# Designing a minibinder against ketopantoate hydroxymethyltransferase

The target is a Bacillales protein annotated as ketopantoate hydroxymethyltransferase, and the sequence used may be a single domain of it. Its binding site comprises an exposed strand edge, an N-terminal helix on one side, and further strands and loops on the other.

Target sequence: MITSHYLNEMATFTRGKVQKVVLNGSYEITGFQIKEVSEEELIMQYMVPNGSVAEITLLELKDSADQVISTNVVNVPITADSLLLHTIKLLEG

Starting binder, 91 residues: SAFRRLLEEFREFLRALPEPVEFRVEERIEVRQGGAVLEIGTGGAEAEYDPRSDRLRVDLSPRQIFRFRGEDPRLRRALRRNIRIFRRLQQ

Here is the predicted structure of the unmutated complex.
């Protein structure tokens, strides 16, 4: 059985990897209002400004080497400044 | 997928374990815009690691949460679009 300590270390490792959010393959967000690990969860919060993109169709987390950590195909119209709460949670099996 | 690469890097943490383990990764995005909230549980992965063979098995998890509250017709319509996108990616 994997322990909460290992899950926490995995979340902490992931926090260290995440450097930026990339929208639609081109719009980059590097300023995180929150980027923290609580127990087994990486919690990120960032702002998508009005006027940055008309809608989000692809949302990627990338590391400092520009390698993709996660990929999300979505549809989110941006009609005002938008606050995104983005979490990655590690759980035992 | 992107999660597969991240999970392969976790191998360094997992090699020290004395027995096989199972774990999951769940990713969720909540969008707050003009008083409305759209929640997208967009993906995840289930993983099994066996330290005896150093094998990592990864299955992408289809469990999705799509939820909306508030007064924003465009975000409400986006809920349905995200459900359709998810279902097409499952094929």
């Amino acid at each position: 059985m994997i322990t909460s300590h290992y899950l926490n270390e995995m979340a902490t490792f992931t926090r260290g990897k995440v450097q930026k959010v990339v929208l639609n393959g081109s719009y980059e967000i590097t300023g995180f209002q929150i980027k923290e690990v609580s127990e087994e969860e990486l919690i990120m919060q960032y702002m998508v400004p009005n006027g940055s993109v008309a809608e989000i169709t692809l949302l990627e987390l990338k590391d400092s080497a520009d390698q993709v950590i996660s990929t999300n195909v979505v549809n989110v119209p941006i009609t005002a400044d938008s606050l995104l709460l983005h979490t990655i949670k590690l759980l035992e099996g | 997928s992107a999660f597969r690469r991240l999970l392969e890097e976790f191998r360094e943490f997992l090699r020290a374990l004395p027995e096989p383990v199972e774990f999951r990764v769940e990713e969720r995005i909540e969008v707050r815009q003009g008083g409305a909230v759209l929640e997208i549980g967009t993906g995840g992965a289930e993983a099994e690691y066996d330290p005896r063979s150093d094998r990592l098995r990864v299955d992408l998890s289809p469990r999705q949460i799509f939820r909306f509250r508030g007064e924003d017709p465009r975000l409400r319509r986006a809920l349905r679009r995200n459900i359709r996108i998810f279902r097409r990616l499952q094929q």

The binder's first strand pairs with the target's backbone from L83 to G93. Its first helix lies against target Y6, M10 and F13, and its second covers the target stretch from V73 to T79. All structures and binding outcomes here are computer predictions, not measurements.

Each step is compared with the baseline, the best design so far. Residues belong to the binder unless marked as the target's.

## Step 1: L6R/A16S

With L6R/A16S, the binder is predicted to bind far more weakly. L6, in the first helix, rests on target F13, whereas arginine lies against target T12. A16 grazes target Y6, and serine makes no steady contact. Binder F3 and F13 also lose contacts, suggesting that a charge in place of leucine unsettles the helix. Neither substitution is kept.

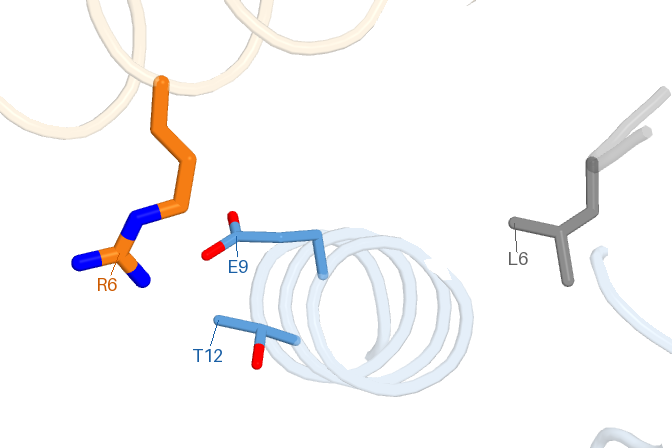
L6R near target E9 and T12, with the old binder overlaid on the new pose; in close-ups the old side chain is gray, the new one orange and target residues blue. Here and below, any dashes link polar atoms that lie close in one sampled model; only those that persist from model to model count as bonds in the text.

## Step 2: A2S/I29T

A2S/I29T is predicted to bind more tightly and becomes the baseline. On the pairing strand, threonine keeps isoleucine's contacts with target L59 and L84 but gives up target N72 and H86. The backbone of G43 gains a hydrogen bond to target N72, while S2 only brushes the target V68–S70 stretch that alanine packed against. These shifts do not clearly explain the gain.

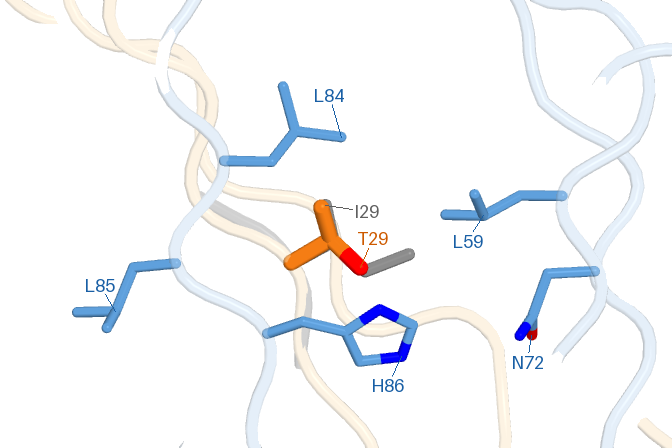
I29T among target L59, N72, L84, L85 and H86.

## Step 3: V21M/E22T

Predicted binding is weaker with V21M/E22T, which is discarded. At the start of the pairing strand, methionine adds target M1 to valine's contact with target I2, and T22 preserves the backbone hydrogen bond to target G93. The cost may lie elsewhere: L6 leaves target F13, and E9 approaches the like-charged target D63.

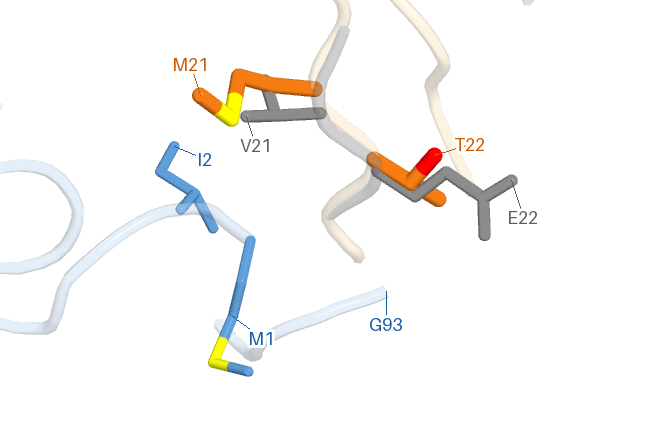
V21M and E22T beside target M1, I2 and G93.

## Step 4: R5S/N82F

R5S/N82F is predicted to bind much more weakly, so the baseline stands. Serine loses R5's hydrogen bond to target Q67. In the second helix, phenylalanine touches target V73 through N75 but cannot make N82's hydrogen bond to the backbone of target N75. The ring also seems to displace I85 from target V73 and V74.

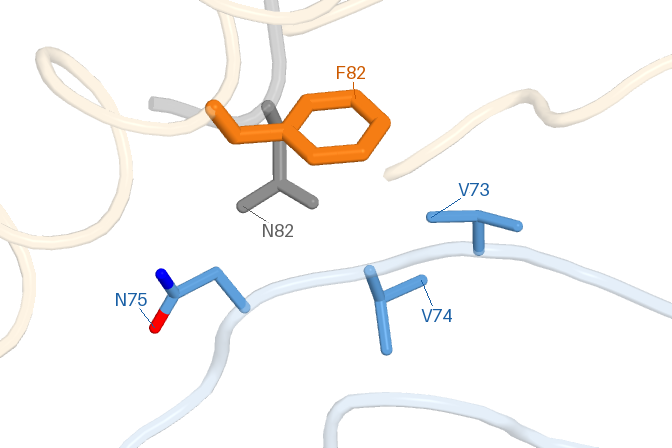
N82F against target V73, V74 and N75.

## Step 5: Q33M/A78D

A large loss in predicted binding rules out Q33M/A78D. At the far end of the pairing strand, Q33 hydrogen-bonds to target T79 and S82 and to the backbone of target P77. Methionine merely rests on target S82. In the second helix, aspartate loses alanine's contact with target P77. Either the missing bonds or a charge beside the nonpolar proline could be responsible.

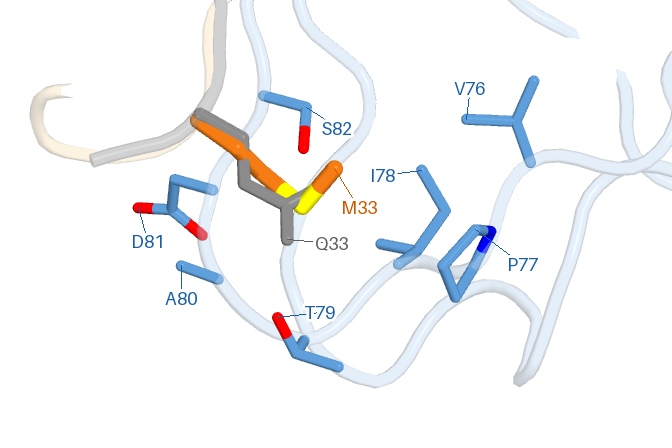
Q33M beside the target segment from V76 to S82.

## Step 6: A16D/E26R

A16D/E26R is predicted to bind about as tightly as the baseline and is not adopted. D16 loses alanine's faint contact with target Y6. R26 reverses a charge yet keeps both the backbone bond to target K89 and the packing on target L91. This tolerance of a polar residue at 16 points to L6R as the likelier cause of the loss in step 1.

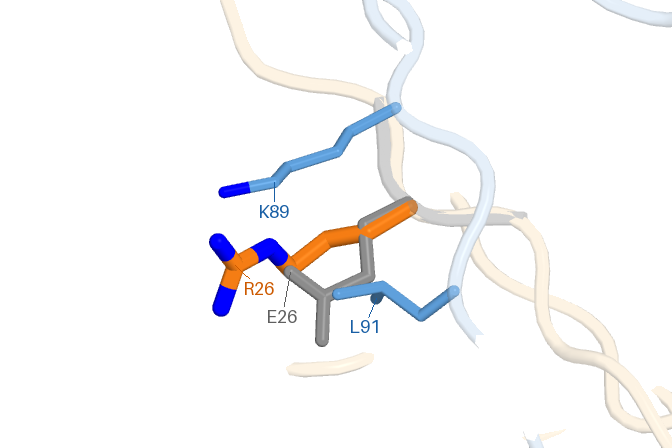
E26R next to target K89 and L91.

## Step 7: E9G/I85W

The E9G/I85W variant is predicted to bind more weakly and is set aside. Glycine removes E9's salt bridge to target K17 and most of its packing on target F13, and it generally destabilizes helices. In the second helix, I85 covers target V73 and V74, while the bulkier tryptophan reaches only target V73.

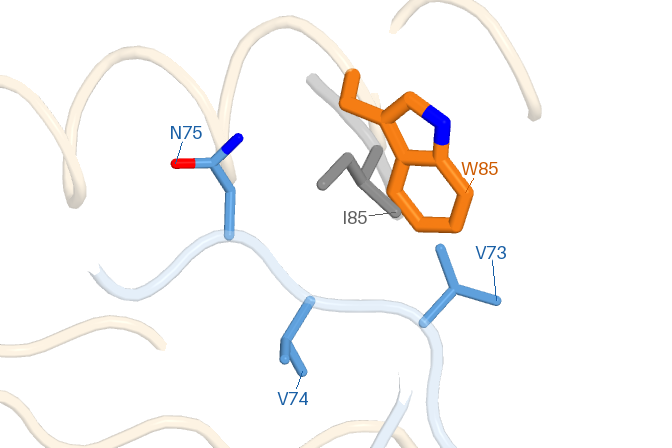
I85W near target V73, V74 and N75.

## Step 8: F13P/L17F

F13P/L17F also lowers predicted affinity and is dropped. Proline still touches target F13, but it lacks a backbone NH and may distort the first helix. In the following loop, phenylalanine adds target I2 to leucine's contact with target Y6. F23 loses target I2, however, so that contact simply changes hands.

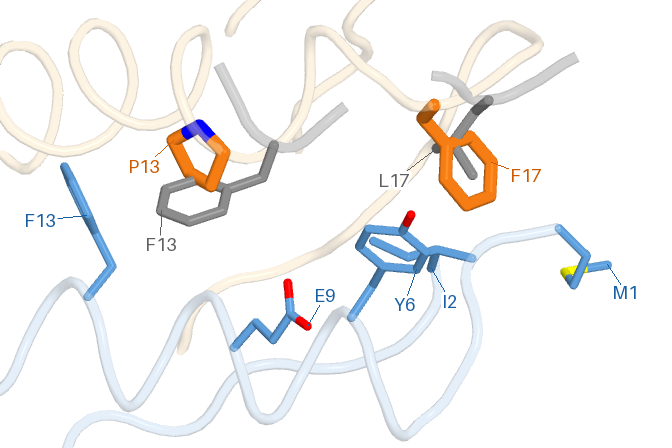
F13P and L17F with target M1, I2, Y6, E9 and F13.

## Step 9: L6F/L75V

L6F/L75V is predicted to bind far more weakly and goes no further. Phenylalanine extends leucine's contacts with target F13 and T14 to target K17 and I69. Meanwhile F10 loses target L90, and binder F13 loses target F13, suggesting that the ring pushes its neighbors out of place. In the second helix, the shorter V75 no longer reaches target P77.

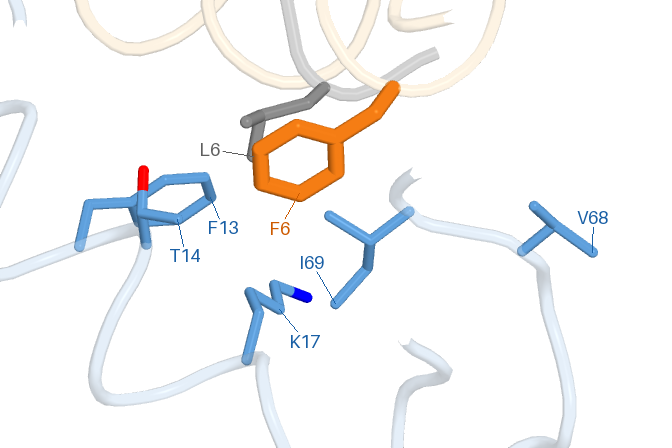
L6F among target F13, T14, K17, V68 and I69.

## Step 10: E9L/N82S

Predicted binding falls sharply with E9L/N82S, leaving the baseline unchanged. Leucine forfeits the salt bridge to target K17 and only skims target F13 and I69. Serine retains asparagine's hydrogen bond to the backbone of target N75 but loses the packing on that residue. Both positions may need a particular polarity and shape, though their effects cannot be separated here.

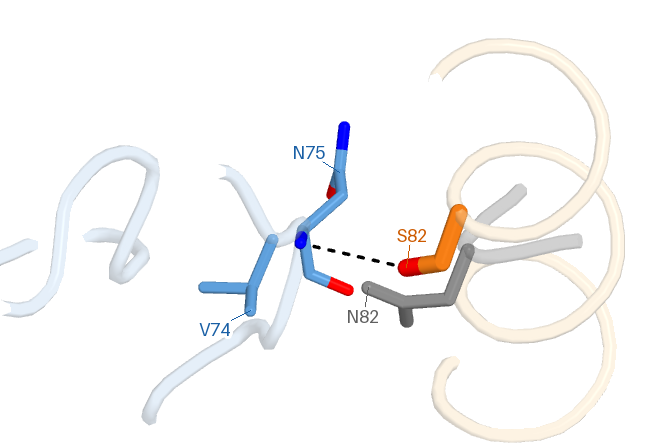
N82S beside target V74 and N75.

## Step 11: E22D/R81M

E22D/R81M makes little difference to predicted binding and is not retained. D22 keeps the backbone bond to target G93, and M81 packs on target N75 as arginine does. The charge at 81 appears dispensable.

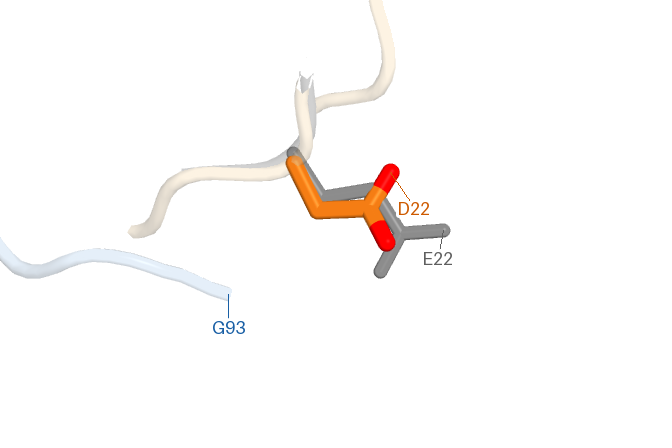
E22D beside target G93.

## Step 12: E22R/V31I

With E22R/V31I, predicted affinity is again essentially unchanged, as is the baseline. The bond to target G93 survives charge reversal, as expected for a main-chain interaction. On the same strand, isoleucine occupies valine's hydrophobic spot between target V76 and L84 with no apparent benefit from its extra carbon.

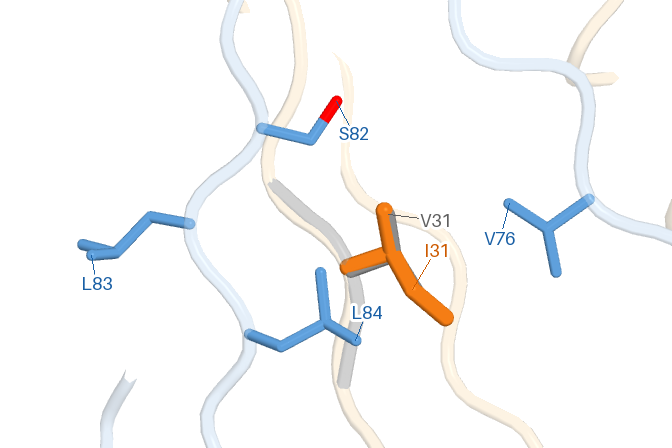
V31I near target V76, S82, L83 and L84.

## Step 13: F13I/Q33R

The binder carrying F13I/Q33R is predicted to bind more tightly, and it becomes the baseline. Phenylalanine touches only target F13, whereas isoleucine contacts target Y6, E9, M10 and F13. Nearby, L14 gains target M10. Arginine keeps glutamine's hydrogen bonds to target T79, S82 and the P77 backbone, though not to the T79 backbone. Closer packing of the helices is a plausible explanation, but neither substitution is tested alone.

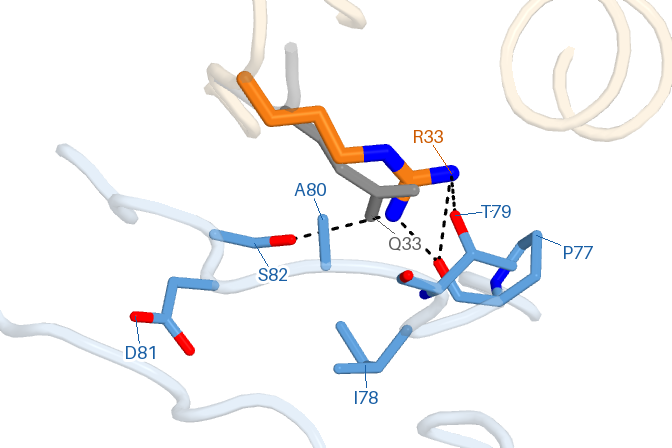
Q33R beside the target segment from P77 to S82.

## Step 14: F3L/T29L

F3L/T29L leaves predicted binding about level and is not carried forward. L3 gives up phenylalanine's contact with target S70 and just grazes target I69. L29 keeps target L59 while exchanging target L84 for H86. Position 29 therefore does not seem to require a hydroxyl.

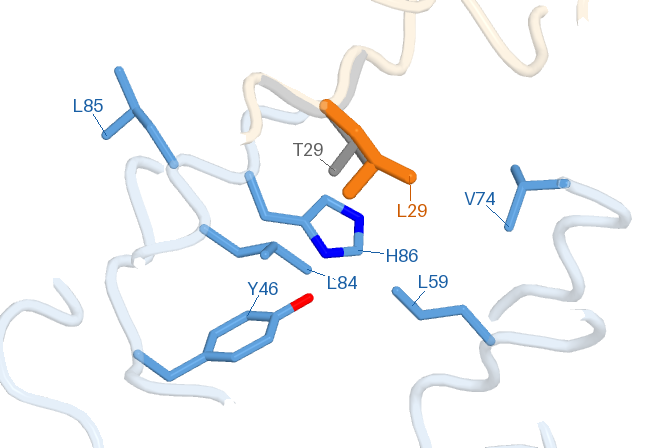
T29L among target Y46, L59, V74, L84, L85 and H86.

## Step 15: S2R/R33L

S2R/R33L is predicted to bind much more weakly and is rejected. R2 packs on target T71, which serine only brushes. Leucine loses all of R33's hydrogen bonds and scarcely reaches target T79 and A80. Together with step 5, this suggests that the target's loop favors a hydrogen-bond donor at 33.

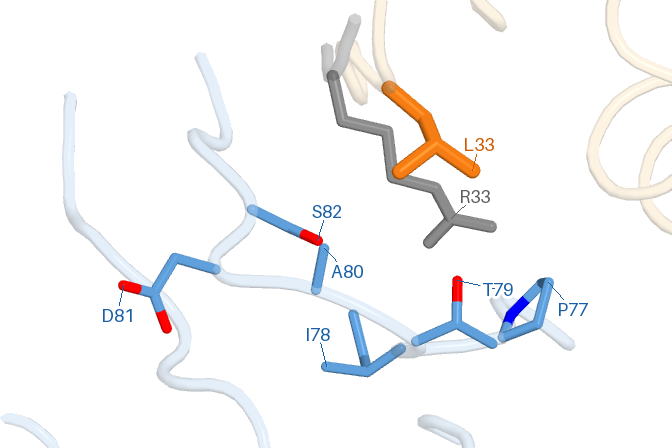
R33L beside the target segment from P77 to S82.

## Step 16: F3Y/E9D

Predicted binding holds steady with F3Y/E9D, and the baseline is kept. Tyrosine rests on target S70 as phenylalanine does. Aspartate, although shorter than glutamate, preserves the salt bridge to target K17 and the packing on target F13.

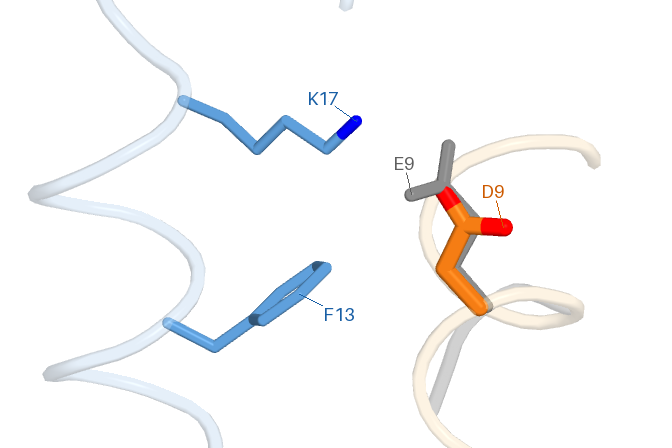
E9D with target F13 and K17.

## The final design

The best design comes from step 13. It carries A2S/F13I/I29T/Q33R and is predicted to bind more tightly than the starting binder, with a confidently modelled interface.

Final sequence: SSFRRLLEEFREILRALPEPVEFRVEERTEVRRGGAVLEIGTGGAEAEYDPRSDRLRVDLSPRQIFRFRGEDPRLRRALRRNIRIFRRLQQ

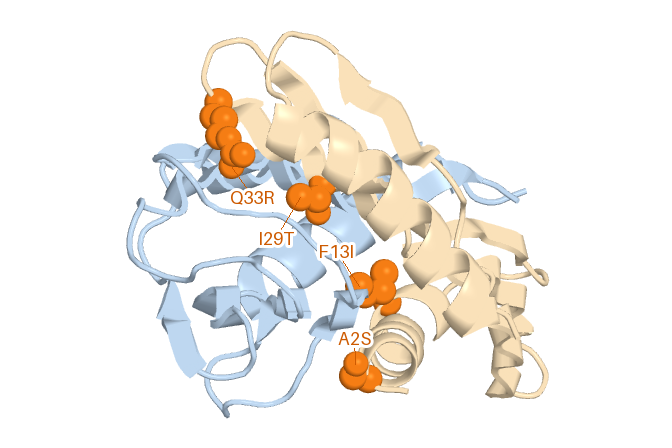
The final complex, with the target pale blue, the binder pale orange and side chains that differ from the start as orange spheres.

## What the target wants from a binder

The predictions favor a strand that pairs with target L83–G93 through the backbone of positions 22, 24, 26, 28, 30 and 32. Positions 22 and 26 tolerate either charge. Between the pairing residues, threonine or leucine suits 29, and valine or isoleucine suits 31. E27, never varied, hydrogen-bonds to target S70, N72 and H86. Position 33 favors a long hydrogen-bond donor, arginine or glutamine, facing target P77, T79 and S82.

Against the target's helix, the favored surface is hydrophobic and closely fitted: L6, F10 and I13, with L17 and F23 alongside. An acid at 9, glutamate or aspartate, pairs with target K17. In the binder's second helix, A78 and I85 pack on target P77 and V73–N75, while N82 both packs on and hydrogen-bonds to target N75.

Because substitutions come in pairs, individual blame is an inference. The predictions argue most clearly against a nonpolar residue at 33, losing the acid at 9, and replacing L6 or N82. Proline at 13, aspartate at 78 and tryptophan at 85 also warrant caution. Large aromatic replacements at 6, 17, 82 and 85 all appear in designs predicted to bind more weakly, even where the new ring touches more of the target.